Designing an antibody Fv against a Nocardioides cupin

The target was a cupin domain-containing protein from Nocardioides, possibly one domain of a longer chain. Its site spread across several strands, their neighbouring loops and the edge of a helix.

Target sequence: MSAKEDGRVDLTRVAAELVGDLGNHASGRTARTIVHGSGLRTVVMALDTGRELADHKAPGPAVLQVLRGELELRWEGEVAVLREGELIPIPDAIHAVHAQTRCAFMLSVALPSA

Starting Fv: VH: EVQLQQPGPVLVKPGASVRMSCKASGYTFTSYIMNWVKQSHGKSLEWIGIINPGIGLIKYNQKFKGKATLTVDTSSSTAYMELNSLTSEDSAVYYCTRNLSKDSPSDAMAYWGQGTSVTVSS VL: DVVLTQTPLSLPVNIGDQASISCKSTKSLNFFGFGTLLDWYLQKPGQSPQLLIYLASTRASGVPDRFSGSGSGTDFTLKISRVEAEDLGVYYCFQSLISPTFGSGTKLEIK

Structure prediction before any mutation:
Amino acid sequence: MSAKEDGRVDLTRVAAELVGDLGNHASGRTARTIVHGSGLRTVVMALDTGRELADHKAPGPAVLQVLRGELELRWEGEVAVLREGELIPIPDAIHAVHAQTRCAFMLSVALPSA
Amino acid sequence: EVQLQQPGPVLVKPGASVRMSCKASGYTFTSYIMNWVKQSHGKSLEWIGIINPGIGLIKYNQKFKGKATLTVDTSSSTAYMELNSLTSEDSAVYYCTRNLSKDSPSDAMAYWGQGTSVTVSS
Amino acid sequence: DVVLTQTPLSLPVNIGDQASISCKSTKSLNFFGFGTLLDWYLQKPGQSPQLLIYLASTRASGVPDRFSGSGSGTDFTLKISRVEAEDLGVYYCFQSLISPTFGSGTKLEIK
């Protein structure tokens, strides 16, 4: 096996792969789960320009970190513009993510144990 | 065409270990996760764990930590599972399965091997 | 940990009947705007399980349109509009959001 035993992930490479694959998906959205923790799930997502993850509530406490490009986090009339390298806690409210450019971002969500 | 080839039935003694293979073909081995699933006779399916050969992720169901060890050999596109300290409760069919899509948050298991039947002799 | 409770455990039918199988989760399986991480599998006698439905309602490739999945959050249903002989076997729901688990199974069998 060539996979690393410590579970390291090259996020720059994952982001580039997901953005590079956007044209192969009619939805203009790609995603990959990279951490399947018992109390934590981490997913990298990519969106084509102008696409969005519309109106939803996080399944638990969560953060969004931009890996490439620019996006808006929108909730309850508020807008936060986020660029590569920026991280924001996801509000405990219905929110949407809107791609201002082709972008990739990481969602990390704490999930309740049983 | 995606194929997962698993060996036929094995008979092993209590207290021994068994290592079973899952030979993948028809896709880029390092681009998808591999799940392992246990099915005891007359019982439901149990998820054992996942291994992602491209990024090194390994996660076990807590029940199988210390019992199962997942590895891969990327040069031969083969995943392996070893079960140690075998007892009669380990007698089961063991499947390897691959996820449907590398570009989705869903890890739905779309491709299944035929299963390896492990019988632990009393 | 998430528990998936399937009902009924055994579902006797005649060929041509409608069939409905319930799966209830102790925790919500919604995953942001992507959908719900609940899948349905069928295991026919002597065969490996096969994927029928993923993301609660999306049919896998090659699955006939008489199969439909519905639900979100914690309550899910698999329906077969007109049962055929090839549909007999055991149906399992599966969640992969929180410590992946299978339901207990529902055996669809001839009356």

All structures and binding effects described here were computed, and none was measured. Numbering runs sequentially along each chain rather than following an antibody scheme.

Initially, heavy-chain CDR-H3 lay along the target strand around Ala31, CDR-H2 met target His36, and three light-chain CDR-L1 phenylalanines covered a largely nonpolar surface. Each variant was compared with the working design, the best one up to that point.

Heavy-chain p.Ser31Asp + light-chain p.Ser99Asn made predicted binding stronger. Neither serine had held a steady contact, nor did the new CDR-H1 aspartate, but the CDR-L3 asparagine reached target Ser38. Light-chain Leu97 also gained a backbone hydrogen bond to target Arg41, so the benefit may have been partly indirect. Both edits entered the working design.

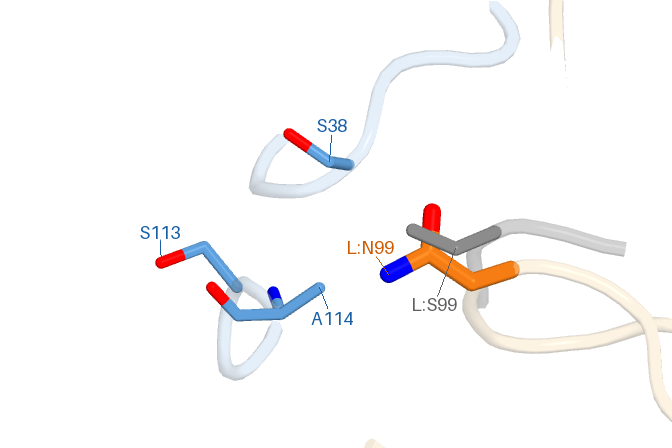
Light-chain p.Ser99Asn near target Ser38, Ser113 and Ala114, with the old side chain gray, the new one orange and target residues blue. These views use one predicted model apiece and draw its polar contacts as dashes; a bond that most other predictions lack is treated as absent in the text.

With heavy-chain p.Ser104Tyr + light-chain p.Phe34Leu, predicted binding was weaker. The CDR-H3 tyrosine lay against target Ala31, Arg32 and Thr33, where serine had only grazed Ala31, and the leucine kept target Met45 while adding Leu53. However, heavy-chain Asp107 lost its hydrogen bond to target His36, and light-chain Leu97 left target Leu111. The local gains seemed to come at the neighbours' expense, and neither edit was kept.

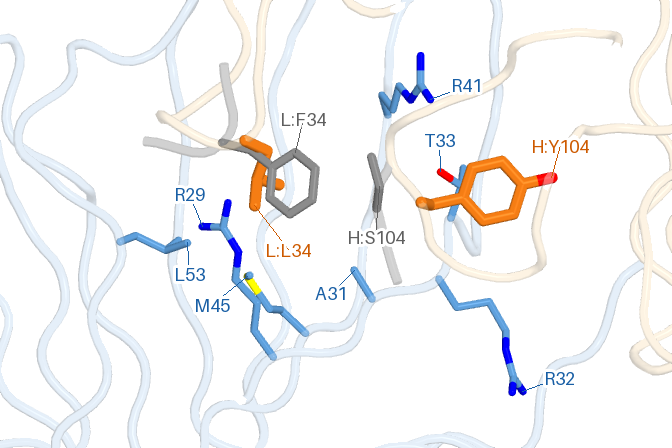
Heavy-chain p.Ser104Tyr + light-chain p.Phe34Leu with target Ala31, Arg32, Thr33, Met45 and Leu53.

Predicted binding became much stronger with heavy-chain p.Ile55Pro + light-chain p.Pro100Tyr. In CDR-H2, isoleucine had rested on target Ile34, whereas proline settled against Gly7 and Val9 and made a backbone hydrogen bond with Gly7. Its rigid ring may have shaped the turn to suit that target loop. The CDR-L3 tyrosine only brushed target His36 and Arg41, where the old proline had packed against His36. Both edits were carried forward, their separate contributions unknown.

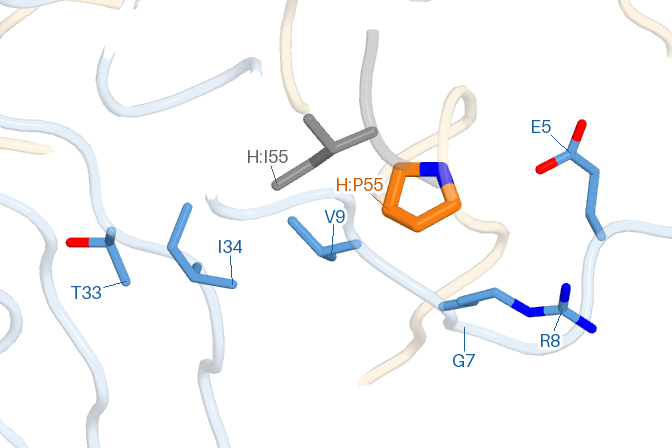
Heavy-chain p.Ile55Pro beside target Gly7, Val9 and Ile34.

Heavy-chain p.Asn52Phe + p.Ser106Gly weakened predicted binding. Neither original residue had a steady contact, and the replacements offered little: phenylalanine skimmed target Ile34 and His36, and glycine skimmed Arg41. Meanwhile heavy-chain Pro55, Leu57 and Lys59 lost their packing on target Val9, Gly7 and His36, respectively. Added bulk or flexibility may have unsettled the loops, and the pair was dropped.

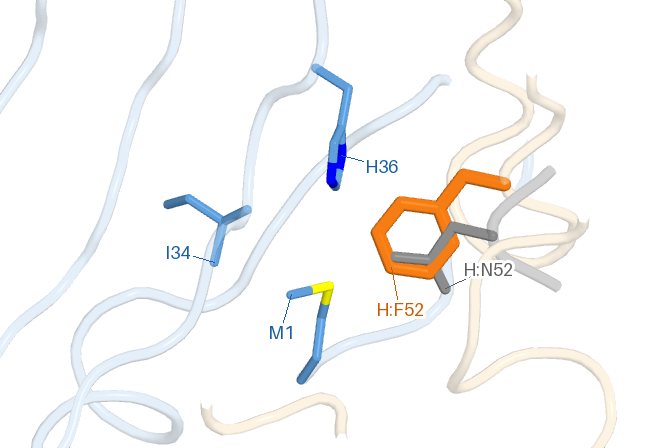
Heavy-chain p.Asn52Phe near target Ile34 and His36.

Light-chain p.Asn30Asp + p.Ser96Thr left predicted binding essentially unchanged. Aspartate, like asparagine, stayed at the margin of target Pro59. Threonine preserved the hydrogen bond to target Arg41, which used the binder's backbone and so needed no particular side chain. The working design stayed as it was.

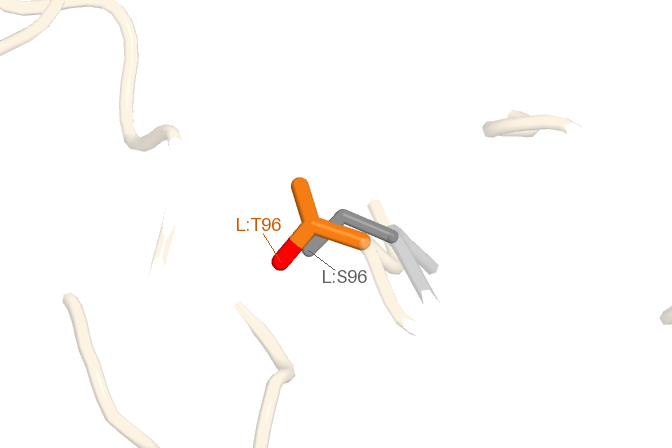
Light-chain p.Ser96Thr, with no target residue close enough to be drawn.

For heavy-chain p.Pro55Ile + p.Asp107Glu, predicted binding was weaker. The restored isoleucine kept the backbone bond with target Gly7 but traded Val9 for Ala3. The longer glutamate hydrogen-bonded to target Thr33 and His36 but lacked aspartate's salt bridge to Arg41, suggesting that reach mattered as well as charge. Either edit could have been responsible, and both were set aside.

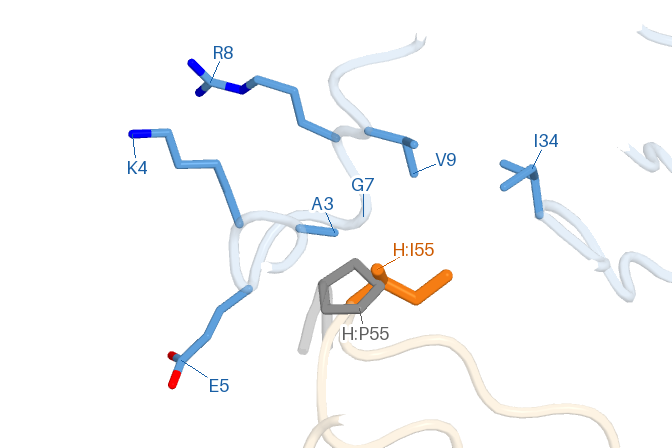
Heavy-chain p.Pro55Ile with target Ala3, Gly7 and Val9.

Heavy-chain p.Ile33His + p.Asp103Val gave stronger predicted binding. The CDR-H1 histidine lay against target His36, as isoleucine had. In CDR-H3, aspartate had formed a salt bridge with target Arg32 but also sat near the like-charged Asp21. Valine gave up both, retained the Thr30 packing and the backbone bond with Ala31, and reached Leu18. A small hydrophobe plausibly suited this mixed surface better than an acid. Both edits joined the working design.

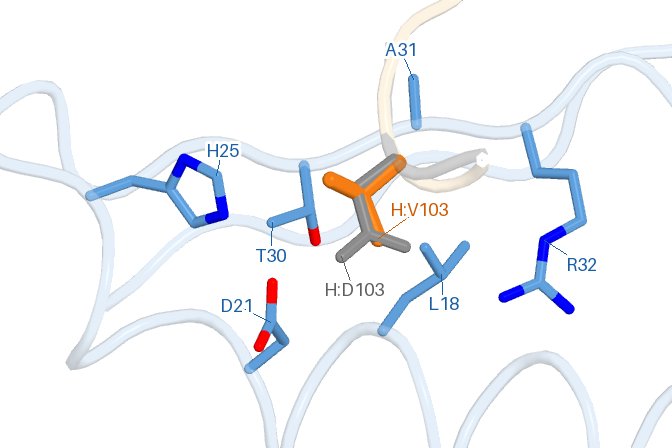
Heavy-chain p.Asp103Val among target Leu18, Asp21, Thr30, Ala31 and Arg32.

Much weaker predicted binding followed heavy-chain p.Gly54Lys + light-chain p.Ser96Thr. Lysine leaned on target Glu5, which glycine had hardly touched, and threonine again kept the backbone bond to target Arg41. These contacts did not explain the loss. Since the threonine had appeared in a neutral variant, suspicion fell on lysine, perhaps because the CDR-H2 turn needed glycine's backbone freedom. Neither edit was retained.

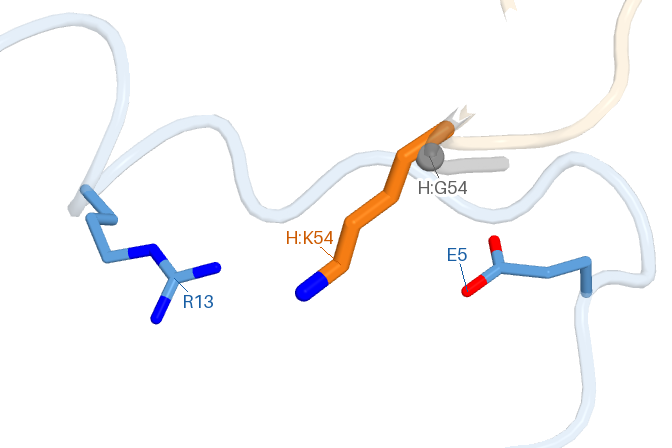
Heavy-chain p.Gly54Lys near target Glu5 and Arg13.

Heavy-chain p.Ile50Ser + light-chain p.Phe32Val made predicted binding much weaker. Isoleucine had supported target His36, while phenylalanine had nestled among target His56, Ala58, Pro59, Ala62, Ile90, Leu107 and Val109. The variant could not be placed reliably on the target, so its contacts were unknown. Shrinking two hydrophobic contacts at once probably removed too much support, and the pair was discarded.

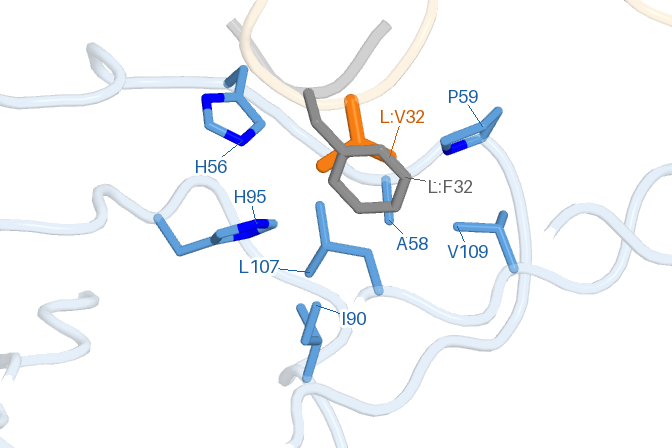
Light-chain p.Phe32Val with target His56, Pro59, Ile90, Leu107 and Val109.

Predicted binding was weaker with light-chain p.Phe32Leu + p.Tyr100Glu. Leucine occupied much of the phenylalanine pocket but missed target Ala62 and Ile90. The tyrosine had by now packed against target His36 and hydrogen-bonded to Arg41, whereas glutamate scarcely reached that arginine despite its complementary charge. Heavy-chain Asp107 also lost its salt bridge to target Arg41. Both aromatics stayed in the working design.

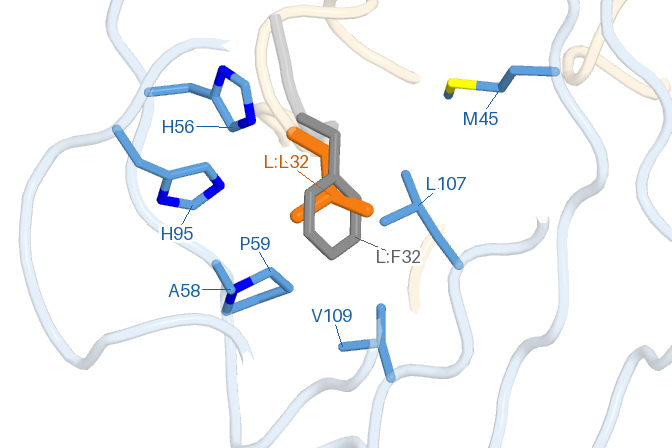
Light-chain p.Phe32Leu with target His56, Ala58, Pro59, Leu107 and Val109.

Heavy-chain p.Leu57Asp + light-chain p.Asn30Asp produced no appreciable change in predicted binding. The CDR-H2 aspartate exchanged leucine's contact with target Gly7 for packing on Val35 and His36 and hydrogen bonds to His36. The cost of taking a carboxylate out of water may have offset those bonds. The light-chain edit again remained peripheral to target Pro59, and neither was adopted.

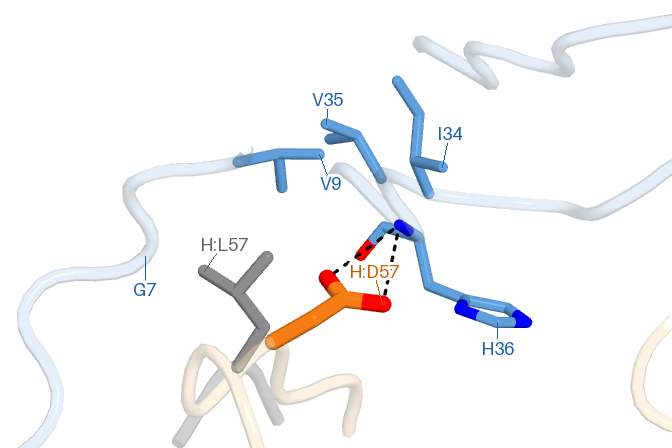
Heavy-chain p.Leu57Asp near target Gly7, Val35 and His36.

With light-chain p.Phe31Met + p.Phe32Ser, predicted binding was much weaker. Methionine touched target Arg41 instead of covering Val43, Met45 and Pro59. Serine kept the backbone bond to target His56 but none of the pocket packing, and light-chain Phe34 lost target Arg29, Thr30 and Ala31. The three rings appeared to work as a unit, and they were left in place.

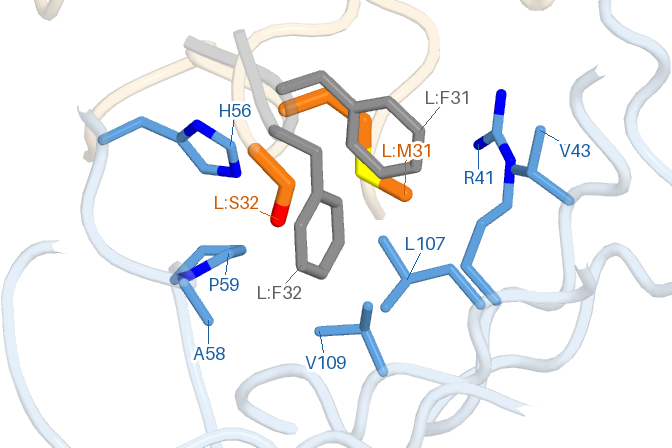
Light-chain p.Phe31Met + p.Phe32Ser with target Arg41, Val43, His56, Pro59 and Leu107.

Heavy-chain p.Ser104Arg + light-chain p.Phe32Leu led to much weaker predicted binding. Arginine merely reproduced serine's backbone bond with target Ala31, while bringing positive charge to a site already rich in arginines. Leucine kept the bond to target His56, but its packing shrank to Ala58, Pro59 and Leu107. An underfilled pocket probably contributed, and both edits were dropped.

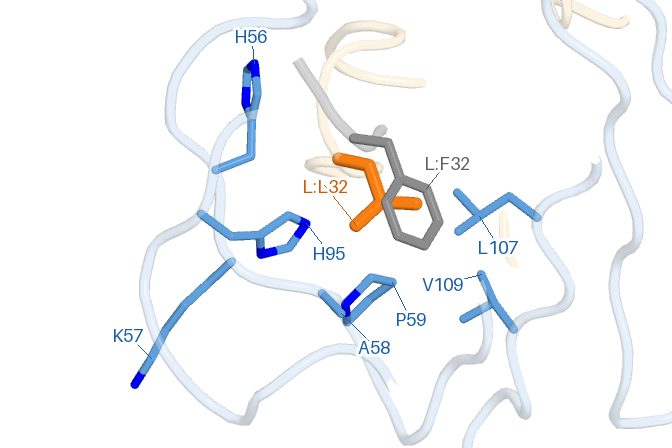
Light-chain p.Phe32Leu beside target His56, Ala58, Pro59 and Leu107.

Heavy-chain p.Val103Asp + light-chain p.Asn30Asp weakened predicted binding. The CDR-H3 aspartate recovered its salt bridge to target Arg32, but again approached Asp21 and lost valine's contacts with Leu18, Thr30 and Ala31. The light-chain edit still only grazed target Pro59 and had appeared in two neutral variants, so losing valine was the likelier cause. The working design stood.

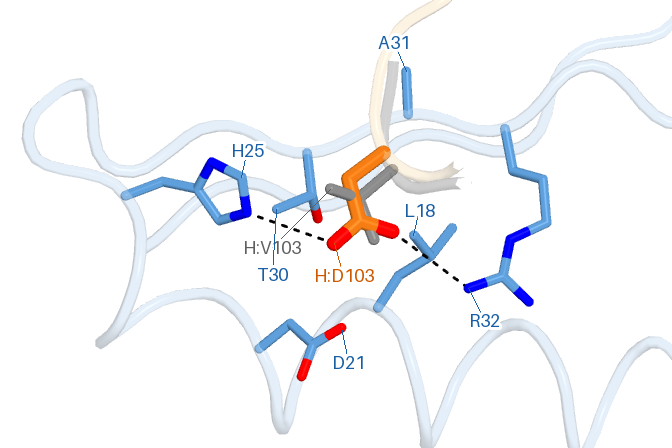
Heavy-chain p.Val103Asp among target Leu18, Asp21, Thr30 and Arg32.

The best design overall combined heavy-chain p.Ser31Asp + p.Ile33His + p.Ile55Pro + p.Asp103Val with light-chain p.Ser99Asn + p.Pro100Tyr. Its predicted binding was much stronger than that of the starting Fv, and its interface was modelled with confidence.

Final Fv: VH: EVQLQQPGPVLVKPGASVRMSCKASGYTFTDYHMNWVKQSHGKSLEWIGIINPGPGLIKYNQKFKGKATLTVDTSSSTAYMELNSLTSEDSAVYYCTRNLSKVSPSDAMAYWGQGTSVTVSS VL: DVVLTQTPLSLPVNIGDQASISCKSTKSLNFFGFGTLLDWYLQKPGQSPQLLIYLASTRASGVPDRFSGSGSGTDFTLKISRVEAEDLGVYYCFQSLINYTFGSGTKLEIK

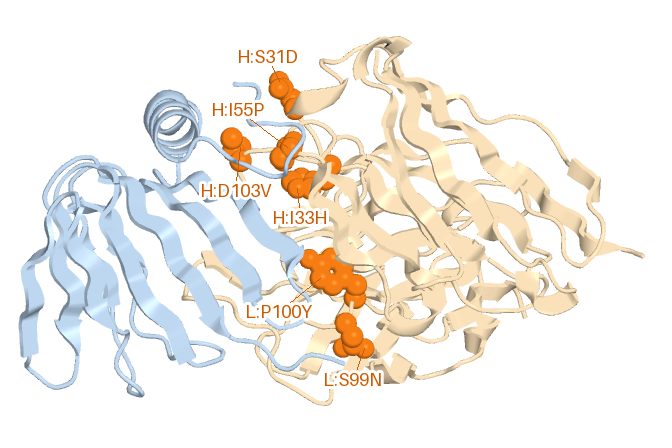
The final complex, with the target pale blue, the binder pale orange and side chains that differ from the start shown as orange spheres.

Although edits always came in pairs, the predictions favored a consistent pattern. The target's nonpolar surface called for phenylalanines at light-chain positions 31, 32 and 34, especially the ring at 32, whose every smaller replacement belonged to a variant with weaker predicted binding. The strand around target Ala31 suited backbone pairing with CDR-H3, with valine at heavy-chain 103 and a small serine at 104. Target His36 and Arg41 were best served by the short acid of heavy-chain Asp107 and the ring and hydroxyl of light-chain Tyr100, with heavy-chain His33 and Ile50 packing alongside. The target loop around Gly7 favored heavy-chain Gly54 and Pro55. The predictions argued against shrinking the aromatics, adding bulk at heavy-chain 52, 54 or 104, and placing an acid near target Asp21, even when it earned a salt bridge.